Side-chain changes in a nanobody against a Paenibacillus DUF2508 protein

The starting design was a nanobody modeled against the helical surface of a DUF2508 domain-containing protein from Paenibacillus. The structures are computed, so read every effect on binding as a prediction, not a measurement.

Target sequence: MDALQWTDRLRQEIYEAHLEWENANRFFDYALGKDQIDYAIYAIITAEKRYDSLLRTAKRACKSWSEWRAVQ

Starting nanobody: EVQLVESGGGVVQPGGSLRLSCAASGFTISNHVMYWYRQAAGIERELIAAINRRGSTYYVDSVKGRFTISRDNSENTMYLQMNSLRAEDTGLYYCATIGPRGYPDGRGYWGQGTLVTVSS

In silico complex, binder last:
């Protein structure tokens, strides 16, 4: 996988994780009753963990990609 | 500029009470979902309470019945009333909000935290 294709794929995944996080927060904002509130909170926590994991991967990959380009 | 400043932490005996404050500036708290998190040493930060724009609340099971989240819109301040405190409640307490869309690297706005120590 070349660096450009890998970067685009990772960027798309980060965008999707951010949308999931926004949707979960919006769902909590309109949640009624305990079941919807609990679901919304779990969705927020899950989206936060996924988003954080993807950002760590991107930071690691950017370091590696920058080092690769510097050698070229 | 959006700022959140926590206060009210301190040292308290088991069974005691504390009231934490989260003073907000740069936005109106009634227009946002507000959260309380805590972090004990060596443990991941844990969401413990939340309040949405309609005033509906969430509490994690370990604090339910002991902690109460509230806000005072006229003071633009959120509170966490903590009763029946126990040693496991020791940690750094943060308030947070989900800001407007557009932080690719961020998760919204956080305060610096206020330390709560429940000592035997």
């Amino acid at each position: 996988m070349d660096a450009l294709q890998w970067t685009d794929r990772l960027r798309q995944e980060i965008y999707e994780a951010h949308l999931e996080w926004e949707n979960a927060n919006r769902f909590f904002d309109y949640a009624l009753g305990k079941d919807q509130i609990d679901y919304a909170i779990y969705a927020i926590i899950t989206a936060e963990k996924r988003y954080d994991s993807l950002l760590r991967t991107a930071k690691r990959a950017c370091k590696s990609w920058s080092e690769w380009r510097a050698v070229q | 500029e959006v700022q959140l400043v926590e206060s009210g932490g301190g040292v308290v005996q088991p069974g005691g009470s504390l009231r934490l404050s989260c003073a907000a500036s740069g936005f109106t708290i009634s227009n946002h979902v507000m959260y309380w998190y805590r972090q004990a040493a060596g443990i991941e930060r844990e969401l413990i309470a939340a309040i949405n724009r309609r005033g509906s609340t969430y509490y994690v099971d370990s604090v339910k019945g002991r902690f109460t989240i509230s806000r005072d819109n006229s003071e633009n301040t959120m509170y966490l009333q903590m009763n029946s405190l126990r040693a496991e409640d020791t940690g750094l307490y943060y308030c947070a909000t989900i800001g407007p869309r557009g932080y690719p690297d961020g998760r919204g706005y956080w305060g610096q935290g206020t330390l709560v120590t429940v000592s035997s």

With each chain numbered sequentially, the nanobody's CDR2 sat against target Phe28, Asp29 and Tyr30, while CDR1 met Asn25, Phe28 and Ile44. Binder Leu47 and Tyr58 covered target Ile37, Ile41 and Ile45. Framework residues Tyr37 and Glu44 made polar contacts with target Glu48 and Lys49, and CDR3 reached Trp21 and Tyr51.

The first variant changed Ser56 to Ile in CDR2 and Arg107 to Phe in CDR3, and it ranked better than the start. Serine had only grazed the target, whereas isoleucine rested on target Ile37. Position 107 traded a salt bridge to target Asp52 and contact with Tyr51 for packing against Trp21 and Glu48. Added nonpolar contact may have helped at either site, and both substitutions entered the running best.

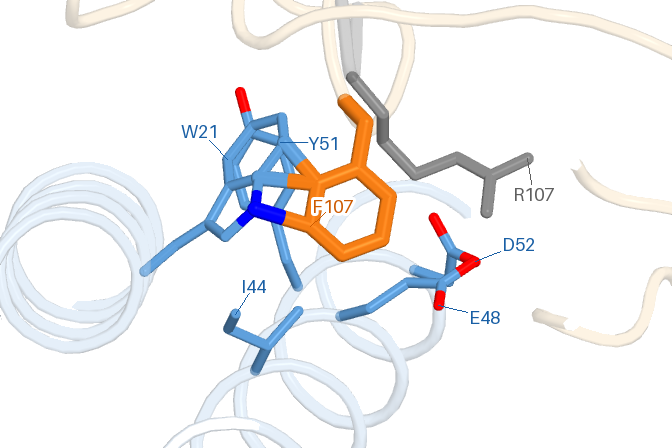
Arg107 to Phe, with the old side chain gray, the new one orange, and target residues including Trp21, Glu48 and Asp52 blue. These views use one predicted model apiece and draw its polar contacts as dashes; the text counts only contacts that most of the models share.

Changing Tyr58 to Arg in CDR2 and Ile98 to Glu in CDR3 made the nanobody far less likely to bind, by the model. Tyrosine had covered target Ile41, and isoleucine had met Trp21 and Glu22. The variant could not be placed reliably. Charges probably suited these largely nonpolar contacts poorly, though neither substitution was tested alone.

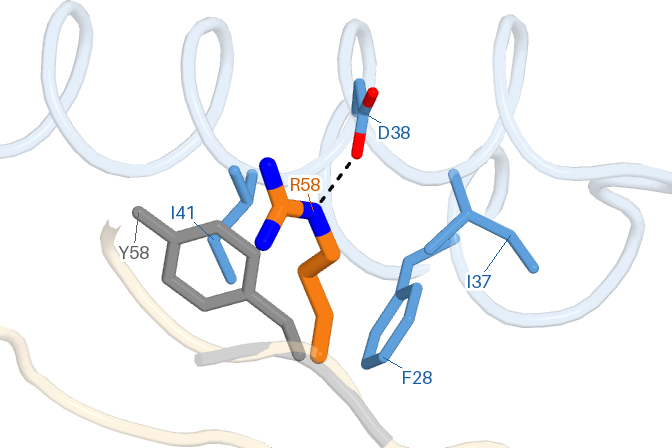
Tyr58 to Arg, with target Phe28, Ile37, Asp38 and Ile41.

Tyr58 to Leu left the ranking essentially unchanged. Leucine kept contact with target Ile41 and added Phe28, but hydrogen bonds from binder Tyr37 to target Glu48 and from binder Arg101 to target Tyr15 disappeared. Gains and losses may have canceled, and Tyr58 stayed.

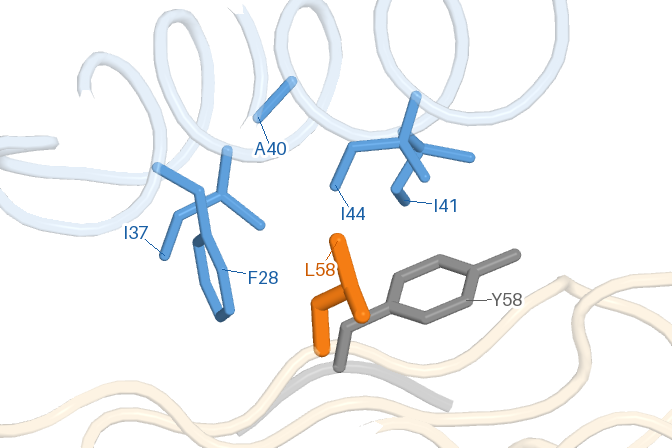
Tyr58 to Leu, near target Phe28, Ile37 and Ile41.

Val33 to Ile and Tyr35 to Phe in CDR1, together with Gly102 to Arg in CDR3, were predicted to stabilize the complex. Valine had touched only target Phe28, while the larger isoleucine also reached Asn25 and Asp29. Phe35 gave up the hydrogen bond to target Asn25, and Arg102 merely brushed Tyr51. Fuller packing at position 33 is a plausible explanation, but the effects could not be separated. All three were carried forward.

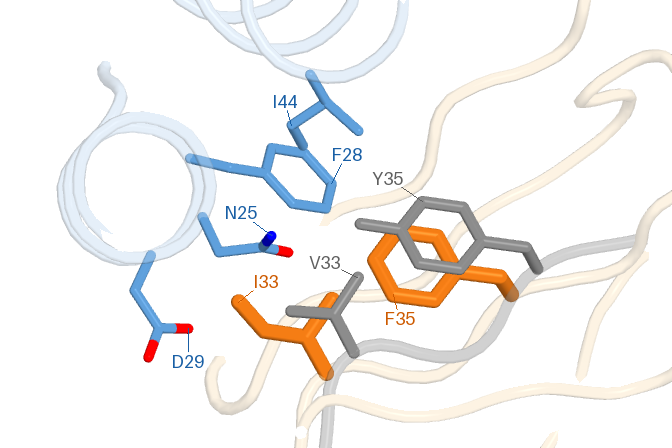
Val33 to Ile and Tyr35 to Phe, with target Asn25, Phe28, Asp29 and Ile44.

Ile33 to Lys ranked far worse than this running best. Lysine kept the same neighbors and added a salt bridge to target Asp29, but binder Asn52, Arg53 and Arg54 each lost a contact with that aspartate. The new charge pair seems to have disrupted a more valuable CDR2 network.

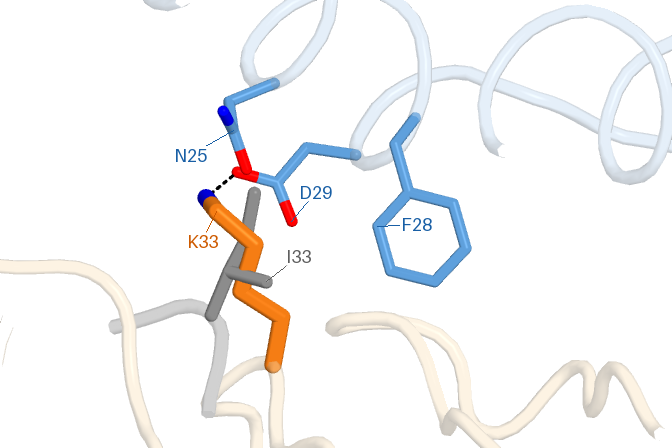
Ile33 to Lys, with target Asn25, Phe28 and Asp29.

In CDR2, Asn52 to Arg was predicted to destabilize the complex severely. Asparagine had hydrogen-bonded to the backbone of target Phe28 while fitting against Phe28 and Asp29. No dependable pose emerged with arginine, which may be too long for that space.

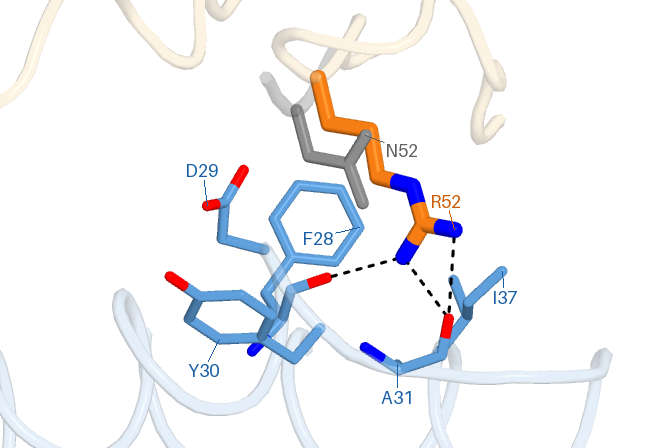
Asn52 to Arg, near target Phe28, Asp29 and Tyr30.

With Phe107 changed to Gln, the model made binding far less likely. In the running best, the ring lay among target Ala17, His18, Trp21, Glu48 and Tyr51, whereas glutamine found no lasting contact. This aromatic patch apparently favored a broad nonpolar face over a flexible amide.

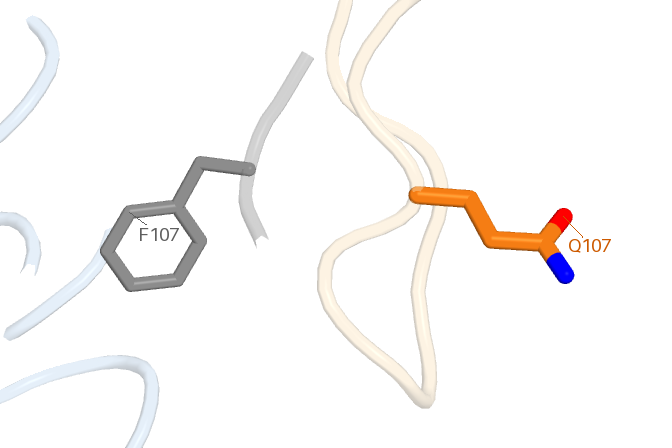
Phe107 to Gln, with the old binder laid onto the new pose and no target residue close enough to draw.

A CDR3 variant combined Pro104 to Leu, Asp105 to Val and Gly106 to Trp, and it ranked far worse. The original residues had hardly met the target. Leucine now reached target Arg11, valine remained peripheral, and tryptophan lay against His18, Trp21, Ala47 and Tyr51. However, binder Phe107 lost target Ala17 and His18, and binder Leu47 lost Ile41. The tryptophan may have competed for a patch that was already well filled.

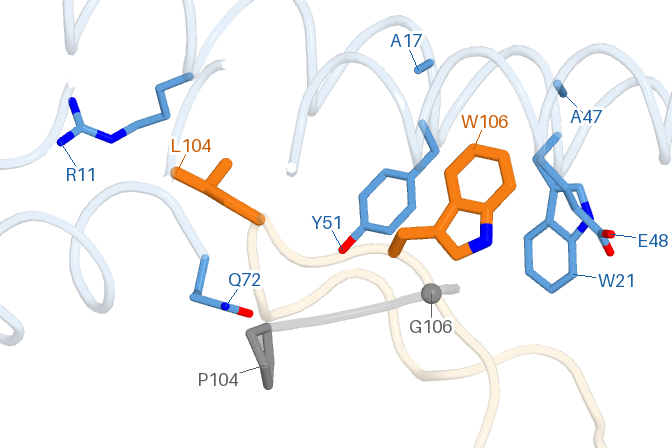
Gly106 to Trp and Pro104 to Leu near target Arg11, Trp21 and Tyr51, with the old binder laid onto the new pose.

Pro100 to Gln with Tyr103 to Phe, also in CDR3, ranked worse. Proline had skimmed target His18, and glutamine held no steady contact. Tyr103 had hydrogen-bonded to target Trp68 and touched Gln72, while phenylalanine instead met Ile14, Leu55, Ala58 and Trp65. Either that relocation or the loss of proline's rigidity could have been responsible.

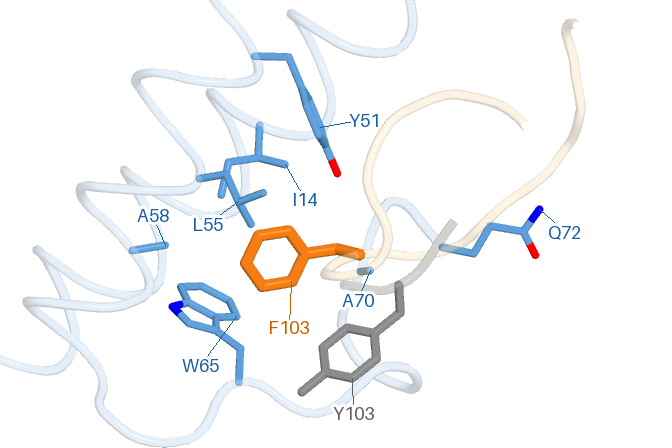
Tyr103 to Phe, near target Ile14, Leu55, Ala58 and Trp65.

Pairing Asn52 to His with Tyr103 to Gln made binding much less likely in the model. The old residues had hydrogen-bonded to the target's Phe28 backbone and Trp68, respectively, and the variant had no trustworthy pose. This fits a need for asparagine at position 52, although Gln103 may have contributed.

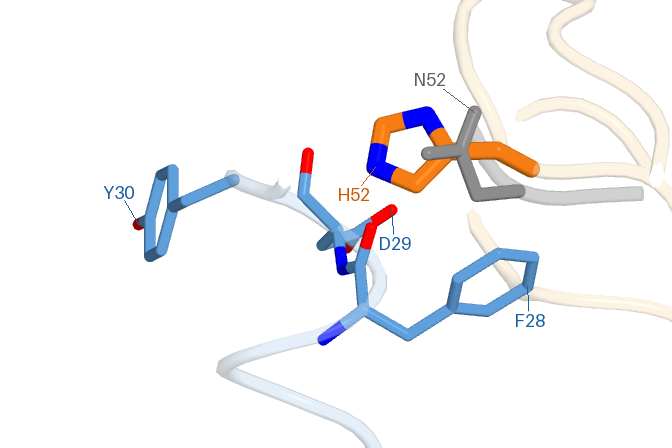
Asn52 to His near target Phe28, Asp29 and Tyr30, with the variant laid onto the earlier design's pose.

Tyr103 to Gly was predicted to stabilize the complex and became the running best. The ring's contacts with target Trp68 and Gln72 vanished, but the backbones of binder Gly103 and Arg102 both formed hydrogen bonds to target Tyr51. Glycine's small size and conformational freedom probably let the loop settle against the helix.

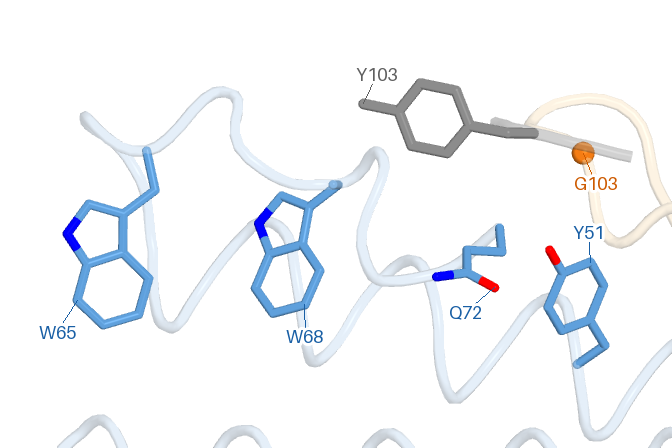
Tyr103 to Gly, with target Tyr51, Trp65, Trp68 and Gln72.

Arg53 to Lys in CDR2, combined with Pro100 to Leu, ranked far worse. Lysine preserved arginine's contacts with target Asp29, including the salt bridge, while leucine lost proline's faint touch on His18. Elsewhere, binder Arg102 lost its hydrogen bond to target His18, and framework packing on Glu48 and Ile41 fell away. The local contacts explain little, though removing proline may have reshaped CDR3.

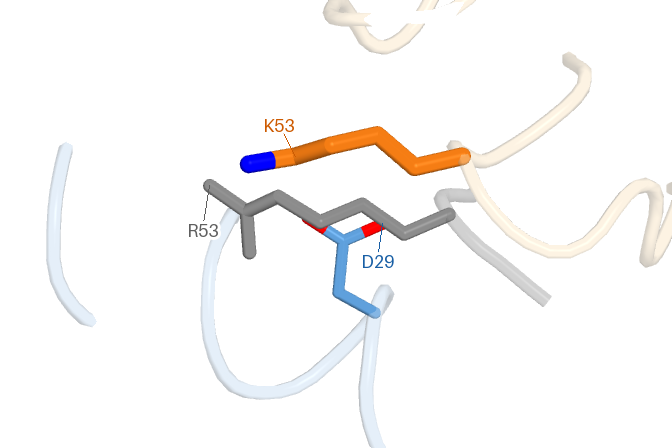
Arg53 to Lys, with target Asp29.

Ile33 to Lys, Ala50 to Tyr and Ile98 to Leu, one in each CDR, together left the nanobody far less likely to bind, by the model. Binder Ile33 and Ala50 had both touched target Phe28, and Ile98 had covered Trp21 and Asn25. No reliable placement was found. Lys33 had already fared badly alone, and tyrosine may have added crowding.

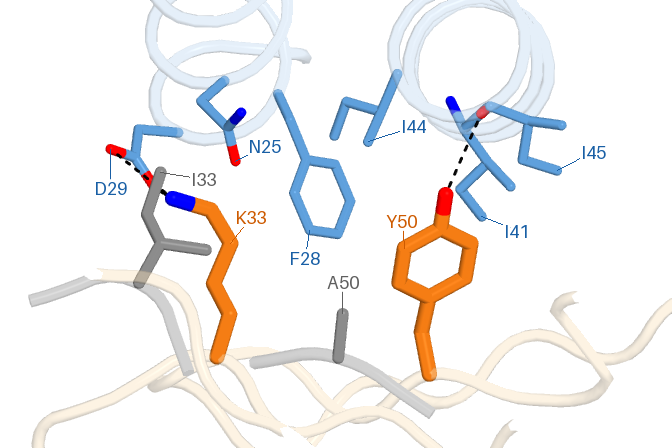
Ile33 to Lys and Ala50 to Tyr, near target Phe28, Asp29 and Ile44.

Tyr58 to Ile was predicted to destabilize the complex greatly. Isoleucine retained target Ile37 and Ile41 and added Phe28, yet binder Glu44 switched its salt bridge from target Lys49 to Arg56. Binder Phe35 also lost target Ile44, and Arg102 lost its hydrogen bond to His18. Since leucine was tolerated in an earlier background, isoleucine's branching near the backbone may have shifted the fit.

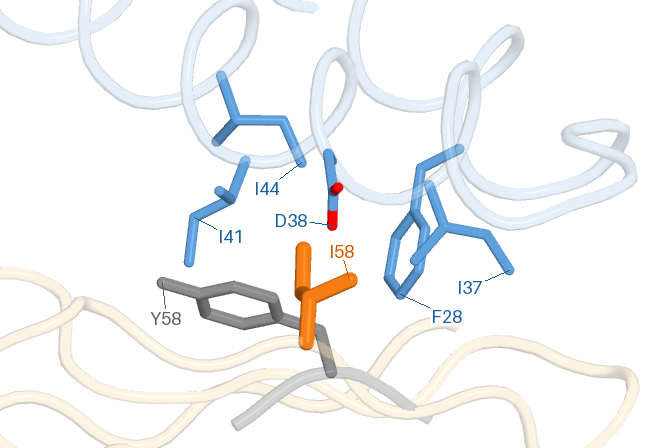
Tyr58 to Ile, near target Phe28, Ile37 and Ile41.

The variant carrying Arg53 to Asn and, in CDR3, Gly99 to Ser ranked much worse. Asparagine hydrogen-bonded to target Asp29 but could not replace the salt bridge. Serine, like glycine, scarcely reached target Trp21, while binder Arg102 lost its bond to target Tyr51 and Phe107 lost Ala17. The missing charge, a disturbed loop, or both could account for the result.

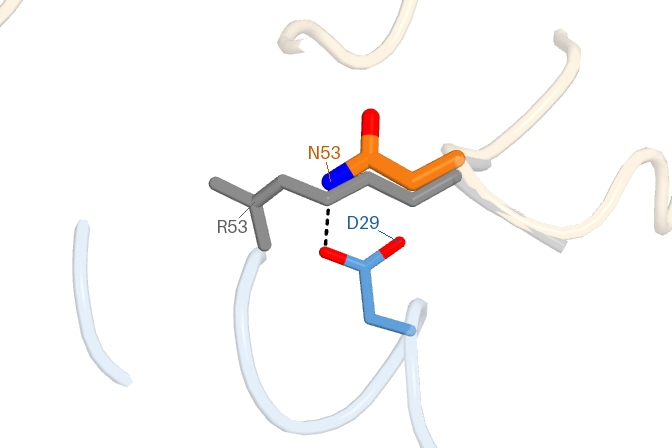
Arg53 to Asn, with target Asp29.

Arg102 to Ile made no appreciable difference to the ranking. Arginine had hydrogen-bonded to target His18 and, through its backbone, to Tyr51. Isoleucine instead leaned against Tyr15, His18 and Tyr51, so packing apparently compensated for the polar contacts. Arg102 was retained.

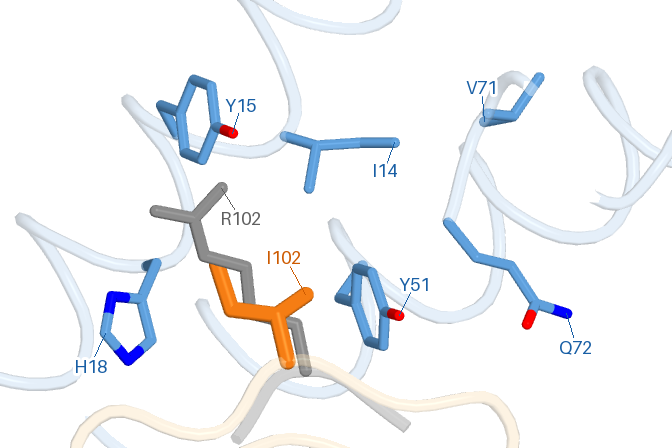
Arg102 to Ile, near target Tyr15, His18 and Tyr51.

The best design overall carried Val33 to Ile, Tyr35 to Phe, Ser56 to Ile, Gly102 to Arg, Tyr103 to Gly and Arg107 to Phe. It ranked far better than the start, and its interface was predicted with confidence.

Final nanobody: EVQLVESGGGVVQPGGSLRLSCAASGFTISNHIMFWYRQAAGIERELIAAINRRGITYYVDSVKGRFTISRDNSENTMYLQMNSLRAEDTGLYYCATIGPRRGPDGFGYWGQGTLVTVSS

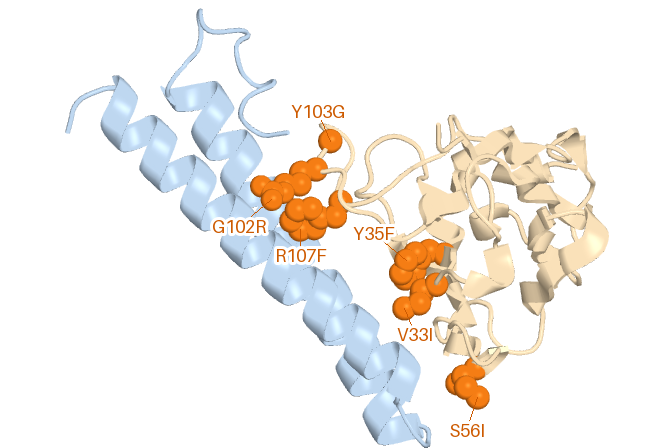
The whole final complex, with the target pale blue, the binder pale orange, and side chains that differ from the start as orange spheres.

The predictions favor a binder that covers two largely nonpolar patches and preserves a polar network around target Asp29. On the patch formed by target His18, Trp21 and Tyr51, they favor an aromatic ring at binder position 107, with Ile98 alongside and a glycine at 103 that allows backbone hydrogen bonding. Position 102 accepts arginine or isoleucine. Over target Phe28, Ile37 and Ile41, the favored design places nonpolar Ile33, Leu47, Ala50 and Ile56, with tyrosine or perhaps leucine at 58. Around target Asp29, it keeps the compact amide of Asn52 and the positive charge of Arg53.

The predictions disfavor lysine at binder position 33, larger residues at 52, isoleucine at 58 and glutamine at 107. Less directly, the combined substitutions argue against charges at 58 and 98, replacing Pro100, and adding bulk at 104 to 106. A new contact is a poor trade on this target when it displaces those that already carry the modeled interface.